User: How can a small helical binder cover a patch of exposed hydrophobic side chains while also satisfying the charges and backbone groups around it? The target is a thioredoxin-like fold domain-containing protein from Brevibacillus, and the design is a 63-residue minibinder.

Target sequence: METDNYKKFLKNPNRFLEKIGSYFPEEMNLMKDGPSIDFTWVRKKTCGTVIYIMSESCKYCRYDAIKEFADKYNKFSYMIFLYGSEESKEQIKEEYGISIPIELTDLKEIGEKLFIELVPTMITMNSVGQIITCGLFDNKVESLEMKMEPFLNVYYSLESC

Starting binder: SEVKKEAEKLKRELYSLVIKTDFSDREELKEIKAKMEKYKELYGEYMSDILETFLEELKKILQ

Folding the sequences together gives this model.
């Protein structure tokens, strides 16, 4: 059921399919007039990286599952791109107890550079920074586990019953 | 069922190949594509949306 809904978003427009296997940018601006930020570190990992794209004005952008998932699966590197204010960034950190780095962003810049127009979105990358999955997620650990199933199979040896 | 258990086992093997592949190694990608196509033929009702997406992307890369 949830997989079918996610599939609809994955196929809207072909840009998502063109991102799979592509390298995450070595650097980019997260804000229109901001500094270029270095992301070469995503290419030098042992397991992989997860980046979440969120917005302060998004009612469905919650952080409970993100925190729980990161605590449960600490082999991966995590980062949040937040369309919002410094005040929202600090409030999220305090309310949810998140230690995941949060970088403020302009969704227009993300849309132009990553071809991502919807939030909340989860981007998963392998250890050398190639995009494996990208799409909407629900605030449920199970939803994140589904998106990360290939990684969990490889790095955590999940069993099917 | 035994078919479902075998399909899940093979699906996990495909996941491992996808996560660890270098998407610039064309011969490795051809082998992965062939394995995914065989899996789809034999166990298509168990094939995940993630694997379907990877197979579609591999077809584009290998054109």
């Amino acid at each position: 059921m949830e997989t079918d809904n996610y599939k609809k978003f994955l196929k809207n427009p072909n840009r998502f399919l063109e991102k799979i296997g592509s390298y995450f940018p070595e650097e980019m601006n997260l804000m229109k007039d901001g500094p270029s930020i270095d992301f070469t570190w995503v290419r030098k990992k042992t397991c992989g990286t997860v980046i979440y794209i969120m917005s302060e004005s998004c009612k469905y952008c919650r952080y409970d599952a993100i925190k729980e998932f990161a605590d449960k699966y600490n082999k991966f590197s995590y980062m949040i791109f937040l369309y919002g204010s410094e005040e929202s960034k600090e409030q999220i950190k305090e309310e949810y107890g998140i230690s995941i780095p949060i970088e403020l962003t302009d969704l227009k810049e993300i849309g132009e550079k990553l071809f991502i127009e919807l939030v909340p979105t989860m981007i998963t990358m392998n250890s050398v920074g190639q995009i494996i999955t990208c799409g909407l997620f629900d605030n449920k650990v199970e939803s994140l586990e589904m998106k990360m199933e290939p990684f969990l199979n490889v790095y955590y040896s999940l069993e099917s019953c | 069922s035994e078919v479902k258990k075998e399909a899940e086992k093979l699906k996990r093997e495909l996941y491992s190949l996808v996560i660890k592949t270098d998407f610039s190694d064309r011969e490795e990608l051809k082998e992965i594509k062939a394995k995914m196509e065989k899996y789809k033929e034999l166990y298509g009702e168990y094939m995940s949306d993630i694997l379907e997406t990877f197979l579609e992307e591999l077809k584009k890369i290998l054109q």

Advisor: The binder approaches that surface with helix 1, the loop after it, and helix 3. Every structure and outcome here is a prediction, and none comes from measurement. Each variant is made from, and compared with, the best design so far, called the incumbent. Edits always refer to the binder.

User: K60, in helix 3, only grazes target L17. What does K60L do?

Advisor: Predicted binding is essentially unchanged, so the starting design remains the incumbent. L60 finds no lasting partner. Elsewhere, binder K11 gains a salt bridge to target E149, while binder T53 leaves target L17.

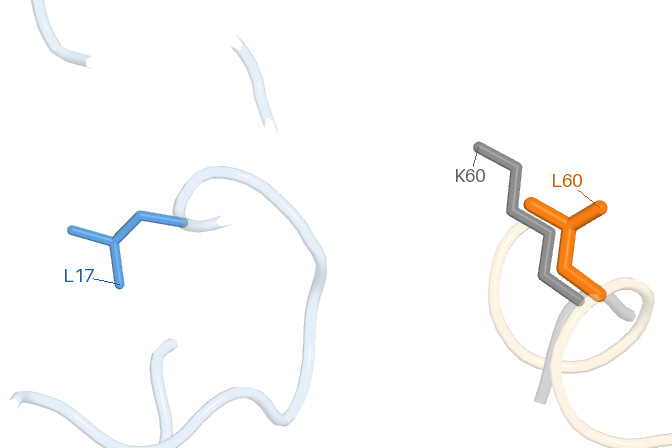
K60L beside target L17, with the old side chain in gray, the new one in orange and the target's residues in blue. Only one of the repeated predictions is pictured each time, with dashes for its possible hydrogen bonds; some don't hold up in repeat predictions, and the text doesn't count them.

User: In helix 1, K9 has no stable contact and S16 brushes target V154. What about K9E with S16R?

Advisor: Predicted affinity stays about level, and neither edit is kept. E9 remains off the interface, while R16 forms a salt bridge with target E159, which brings the pair no net gain.

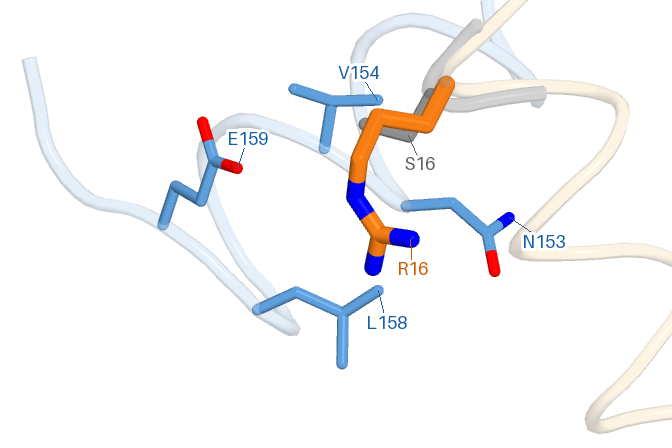
S16R with target N153, V154, L158 and E159.

User: I50, in helix 3, rests on target T133 and P150. How does I50H fare?

Advisor: The modelled interface improves greatly, and this variant becomes the incumbent. H50 hydrogen-bonds to the backbone of target M146 and lies against K147, E149 and P150. Binder K11 gains a salt bridge to target E149, and binder K20 and F54 reach target Y155 and P150, respectively, although binder F23 and T53 lose some packing. Histidine probably suits this spot because its compact ring can both pack and satisfy a polar backbone group, whereas isoleucine can only pack.

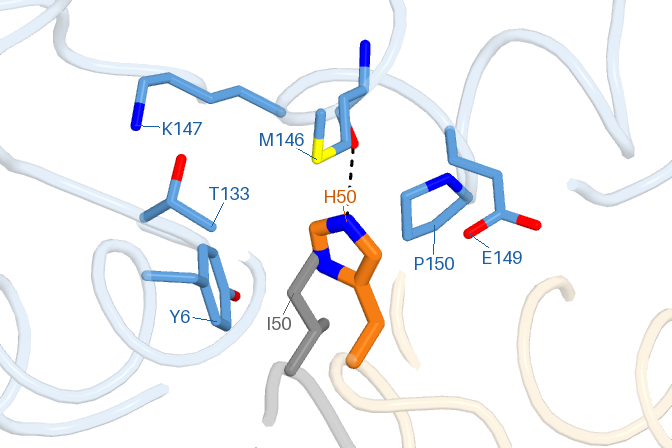
I50H with target T133, M146, K147, E149 and P150.

User: I19, in helix 1, sits among target P150, F151, V154 and Y155. What happens with I19E?

Advisor: Predicted affinity decreases sharply, and the edit is dropped. The binder no longer has a reliable placement on the target. The likely cause is the cost of stripping water from a carboxylate and burying it among hydrophobic side chains.

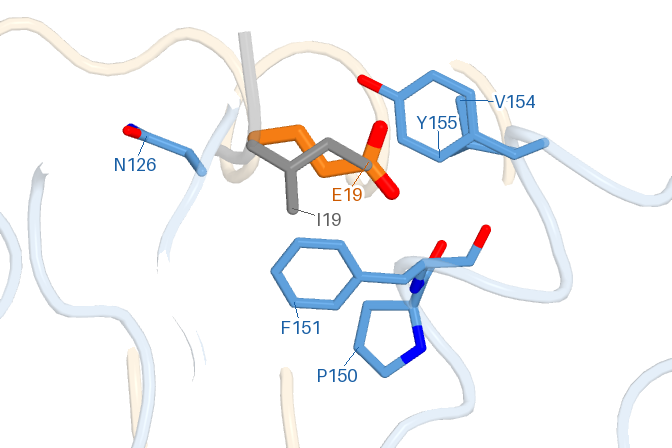
I19E, laid onto the incumbent's pose, with target P150, F151, V154 and Y155.

User: R12, in helix 1, hydrogen-bonds to the backbone of target N153 and touches S157. And R12E?

Advisor: This variant is expected to be a weaker binder, so R12 stays. E12 only skims target N153, and binder V18, K20 and D22 lose contacts too. Glutamate cannot donate a hydrogen bond as arginine does, and its charge may be unwelcome near the target's acidic E149 and E159.

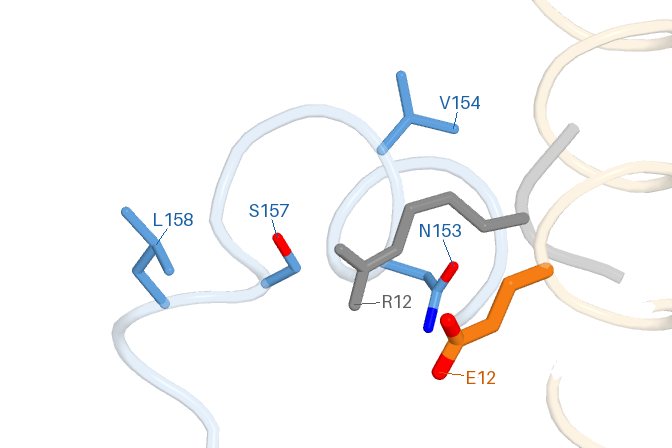
R12E with target N153, V154, S157 and L158.

User: D49, in helix 3, has no regular partner on the target. Does D49N matter?

Advisor: Predicted binding is about the same, and the incumbent stands. N49 also stays clear of the target. The backbone of binder I19 gains a hydrogen bond to target N126, while binder V18 loses target I132.

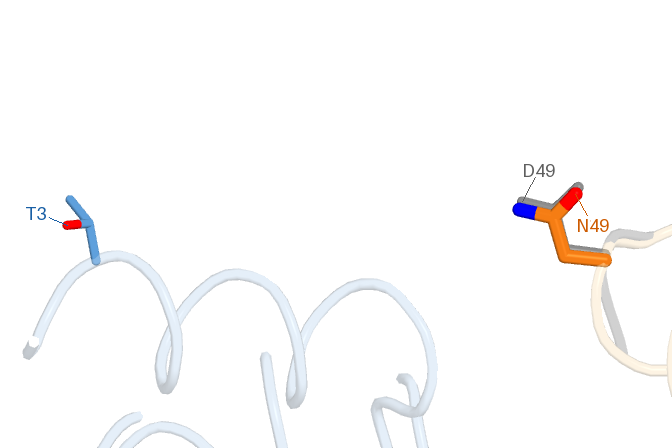
D49N with target T3.

User: K11, in helix 1, makes a salt bridge with target E149 and a hydrogen bond to S160. What follows from K11E?

Advisor: The edit is predicted to impair binding severely and is discarded. E11 holds neither partner, and binder Y15 loses its hydrogen bond and packing with target E149. New contacts from binder I19 and F23 do not compensate. Turning attraction into repulsion plausibly unsettles the neighborhood of E149.

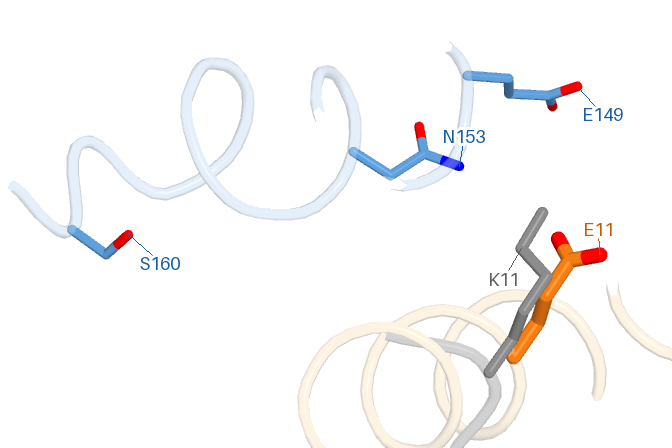
K11E with target E149, N153 and S160.

User: And K11N, which puts a neutral amide in place of that same lysine?

Advisor: Predicted binding is reduced, though less than with glutamate, and K11 is retained. N11 engages nothing consistently, even as binder F23 adds packing on target Q130 and I132. Together these variants suggest that losing the lysine's contacts has one cost and introducing a negative charge adds another.

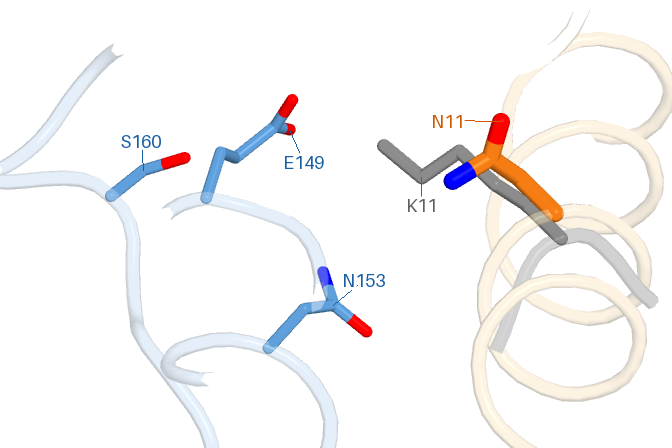
K11N with target E149, N153 and S160.

User: Suppose K11S and I19Q come together, changing both the partner of target E149 and the residue against target F151 and its neighbors?

Advisor: The modelled interface deteriorates badly, leaving no dependable bound arrangement, and the pair is rejected. Serine cannot form the salt bridge, and glutamine brings a polar amide to a hydrophobic patch. Both could hurt, but their shares cannot be separated.

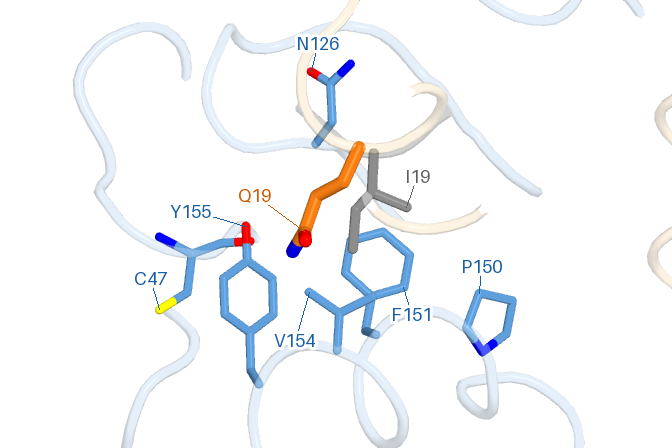
I19Q, laid onto the incumbent's pose, with target P150, F151, V154 and Y155.

User: H50 bonds to the backbone of target M146 and contacts K147, E149 and P150. What does H50Y give?

Advisor: A much weaker binder is expected, so histidine stays. Y50 lies against target T133, E149 and P150 without the backbone bond, and the salt bridge from binder K11 disappears. Neither tyrosine nor isoleucine makes that backbone bond, which suggests that histidine's size and nitrogen placement count for more than bulk.

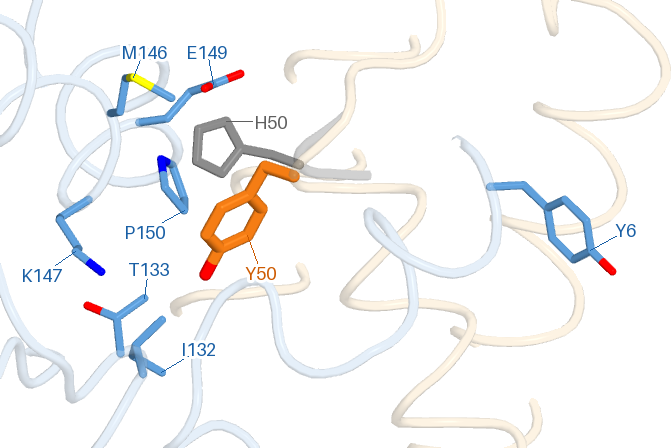
H50Y with target T133, M146, K147, E149 and P150.

User: F54, in helix 3, covers target I20, I132 and P150. How about F54S?

Advisor: Predicted binding is greatly reduced, and the edit is not kept. No convincing complex emerges. Serine is probably too small and polar to span the nonpolar surface under the ring.

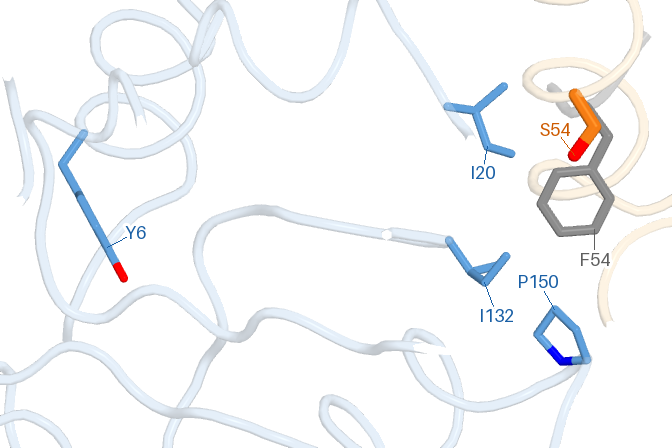
F54S with target Y6, I20, I132 and P150.

User: Y15, in helix 1, hydrogen-bonds to target E149 and lies across E149, P150 and N153, while I19 meets P150, F151, V154 and Y155. What of Y15M with I19L?

Advisor: Predicted affinity decreases steeply, and the incumbent is unchanged. The binder cannot be placed with confidence, although both replacements are hydrophobic. Methionine lacks the ring and hydroxyl, and leucine branches differently from isoleucine, so either edit or both may be responsible.

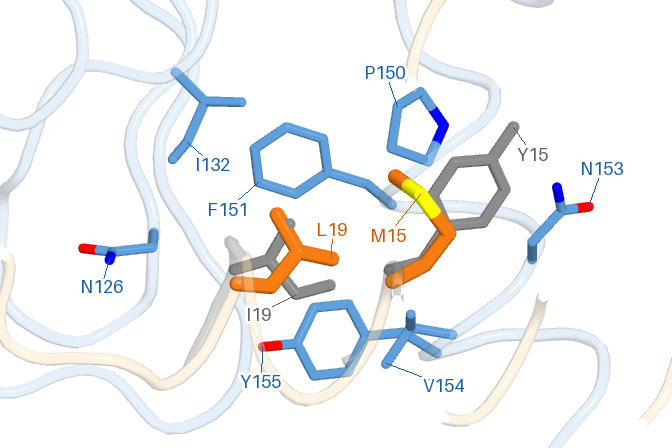
Y15M and I19L with target I132, P150, F151, N153, V154 and Y155.

User: E8, in helix 1, makes glancing contact with target S160. What is the effect of E8N?

Advisor: The modelled interface is about as good as before, and E8 stays. N8 has no persistent contact, so that light touch seems to contribute little.

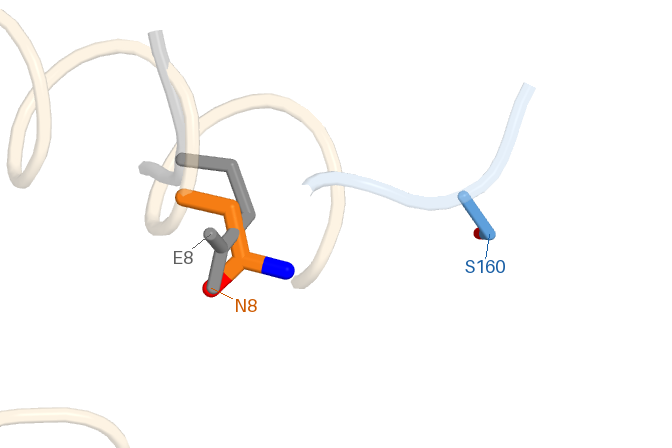
E8N with target S160.

User: Loop residue F23 leans on target I20 and G21, and its backbone hydrogen-bonds to Q130. What does F23W do?

Advisor: It is predicted to improve binding and joins I50H in the incumbent. W23 keeps those contacts and also packs against target Q130. Binder S16 settles on target V154 and the backbone of binder I19 bonds to target N126, while binder I61 leaves target I20. The larger ring probably covers this edge of the site more fully.

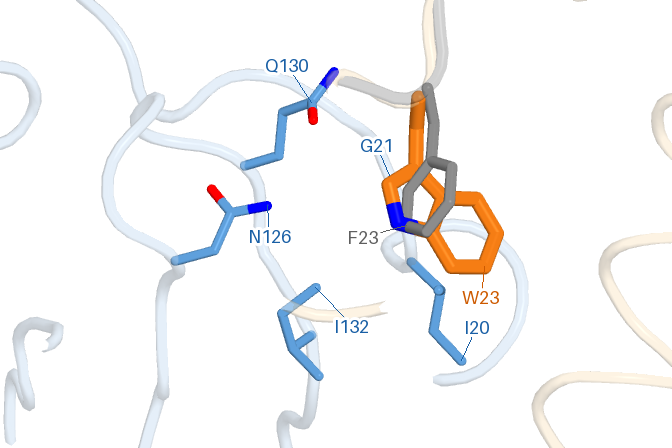
F23W with target I20, G21, N126, Q130 and I132.

User: In this incumbent, F54 touches target I132 and P150. How does F54Y compare?

Advisor: Predicted binding is effectively unchanged, so phenylalanine remains. Y54 contacts target I20, I132 and P150. The ring appears to do the work, with the hydroxyl merely tolerated.

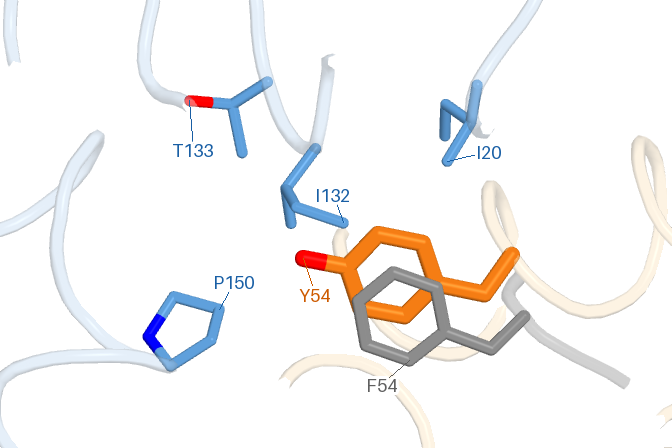
F54Y with target I20, I132, T133 and P150.

User: R12 now rests on target N153 and bonds to the backbone of N153 and V154, while E57, in helix 3, touches target I20. What about R12T with E57R?

Advisor: Predicted affinity increases, and both edits pass into the incumbent. T12 packs against target N153 and hydrogen-bonds to it. R57 stretches along target L17, E18 and I20, bonding to the backbone of E18 and I20, and binder E56 gains contact with L17. Arginine's reach and hydrogen-bond donors may suit that exposed backbone, while threonine preserves a link to N153, but neither edit is tested alone.

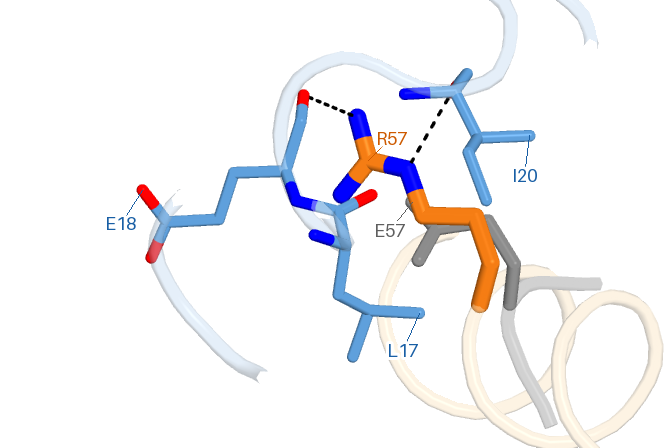
E57R with target L17, E18 and I20.

User: Y15 still engages target E149, P150 and N153, and F54 lies over target I20, I132 and P150. What comes of Y15I with F54L?

Advisor: This variant is expected to be a far weaker binder and is set aside. I15 retains only target P150, and L54 scarcely reaches I20 and I132. Binder K11 loses its salt bridge, and binder V18 and D22 lose contacts as well. The smaller side chains probably cannot fill the space the rings occupy, though the loss cannot be assigned to either one.

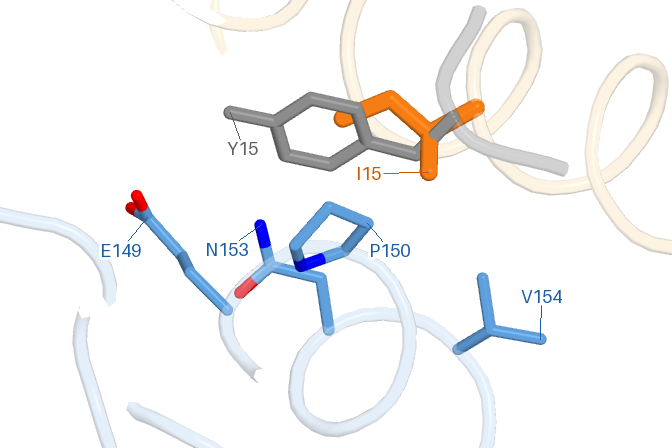
Y15I with target E149, P150, N153 and V154.

User: K4, early in helix 1, makes no sustained contact with the target. And K4P?

Advisor: Predicted affinity holds roughly steady, and the edit is not carried forward. P4 is likewise off the interface. Proline often disrupts helices, but it may be tolerated this close to the start of one.

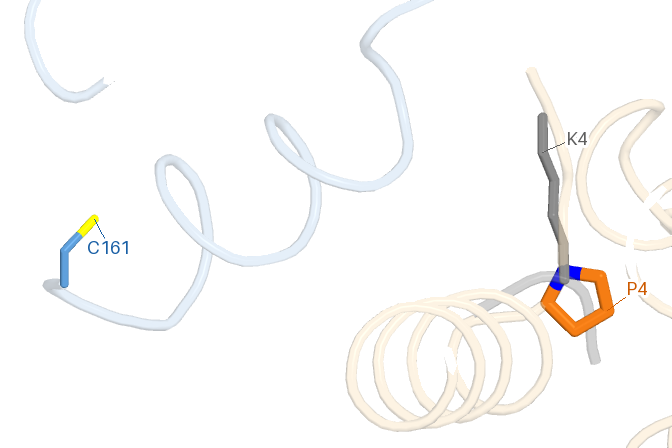
K4P with target C161.

User: S16, in helix 1, sits against target V154. What does S16Y change?

Advisor: Predicted binding is much the same, so serine stays. Y16 touches target V154 and L158, and binder T12 also reaches L158. The contacts do not explain why the added packing brings no benefit.

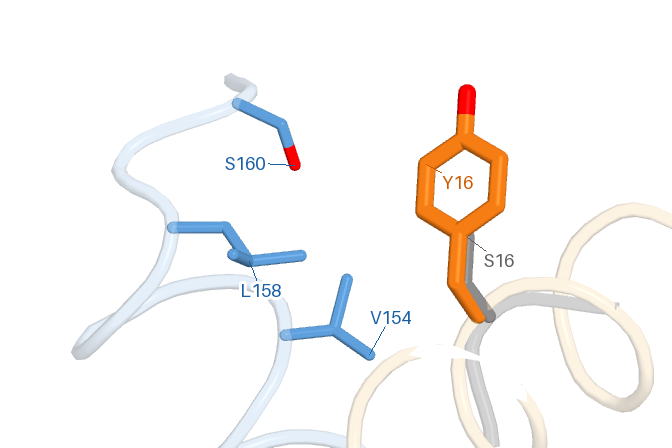
S16Y with target V154, L158 and S160.

User: Which design ranks best overall?

Advisor: The incumbent carrying R12T, F23W, I50H and E57R does. It is expected to be a much stronger binder than the start, and its interface is predicted with confidence.

Final binder: SEVKKEAEKLKTELYSLVIKTDWSDREELKEIKAKMEKYKELYGEYMSDHLETFLERLKKILQ

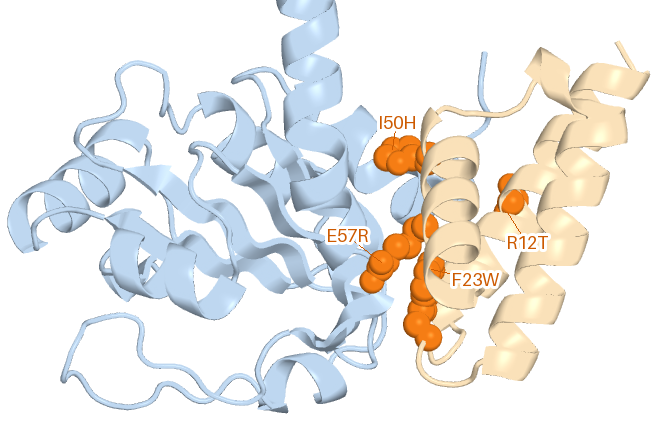
The whole final complex, with the target in pale blue, the binder in pale orange and the side chains changed by R12T, F23W, I50H and E57R as orange spheres.

User: What does this target want from a binder?

Advisor: The predictions favor a closely fitted hydrophobic center around target P150. That means isoleucine at binder position 19, against target F151, V154 and Y155, and phenylalanine or tyrosine at 54, over target I20 and I132. Tyrosine at 15 adds packing and a hydrogen bond to target E149, though its importance is inferred only from paired edits.

Around that center, they favor histidine at binder position 50 to meet the backbone of target M146, lysine at 11 to pair with target E149, and tryptophan at 23 to cover target I20, G21 and Q130. Threonine at 12 and arginine at 57 are favored as a pair.

The edits tried at binder positions 4, 8, 9, 16, 49 and 60 make little predicted difference, even when they add contacts. The predictions argue against acidic residues at 11 or 12, loss of the lysine at 11, a charged or probably any polar side chain at 19, tyrosine at 50, and giving up the aromatic rings at 15 and 54 for smaller side chains.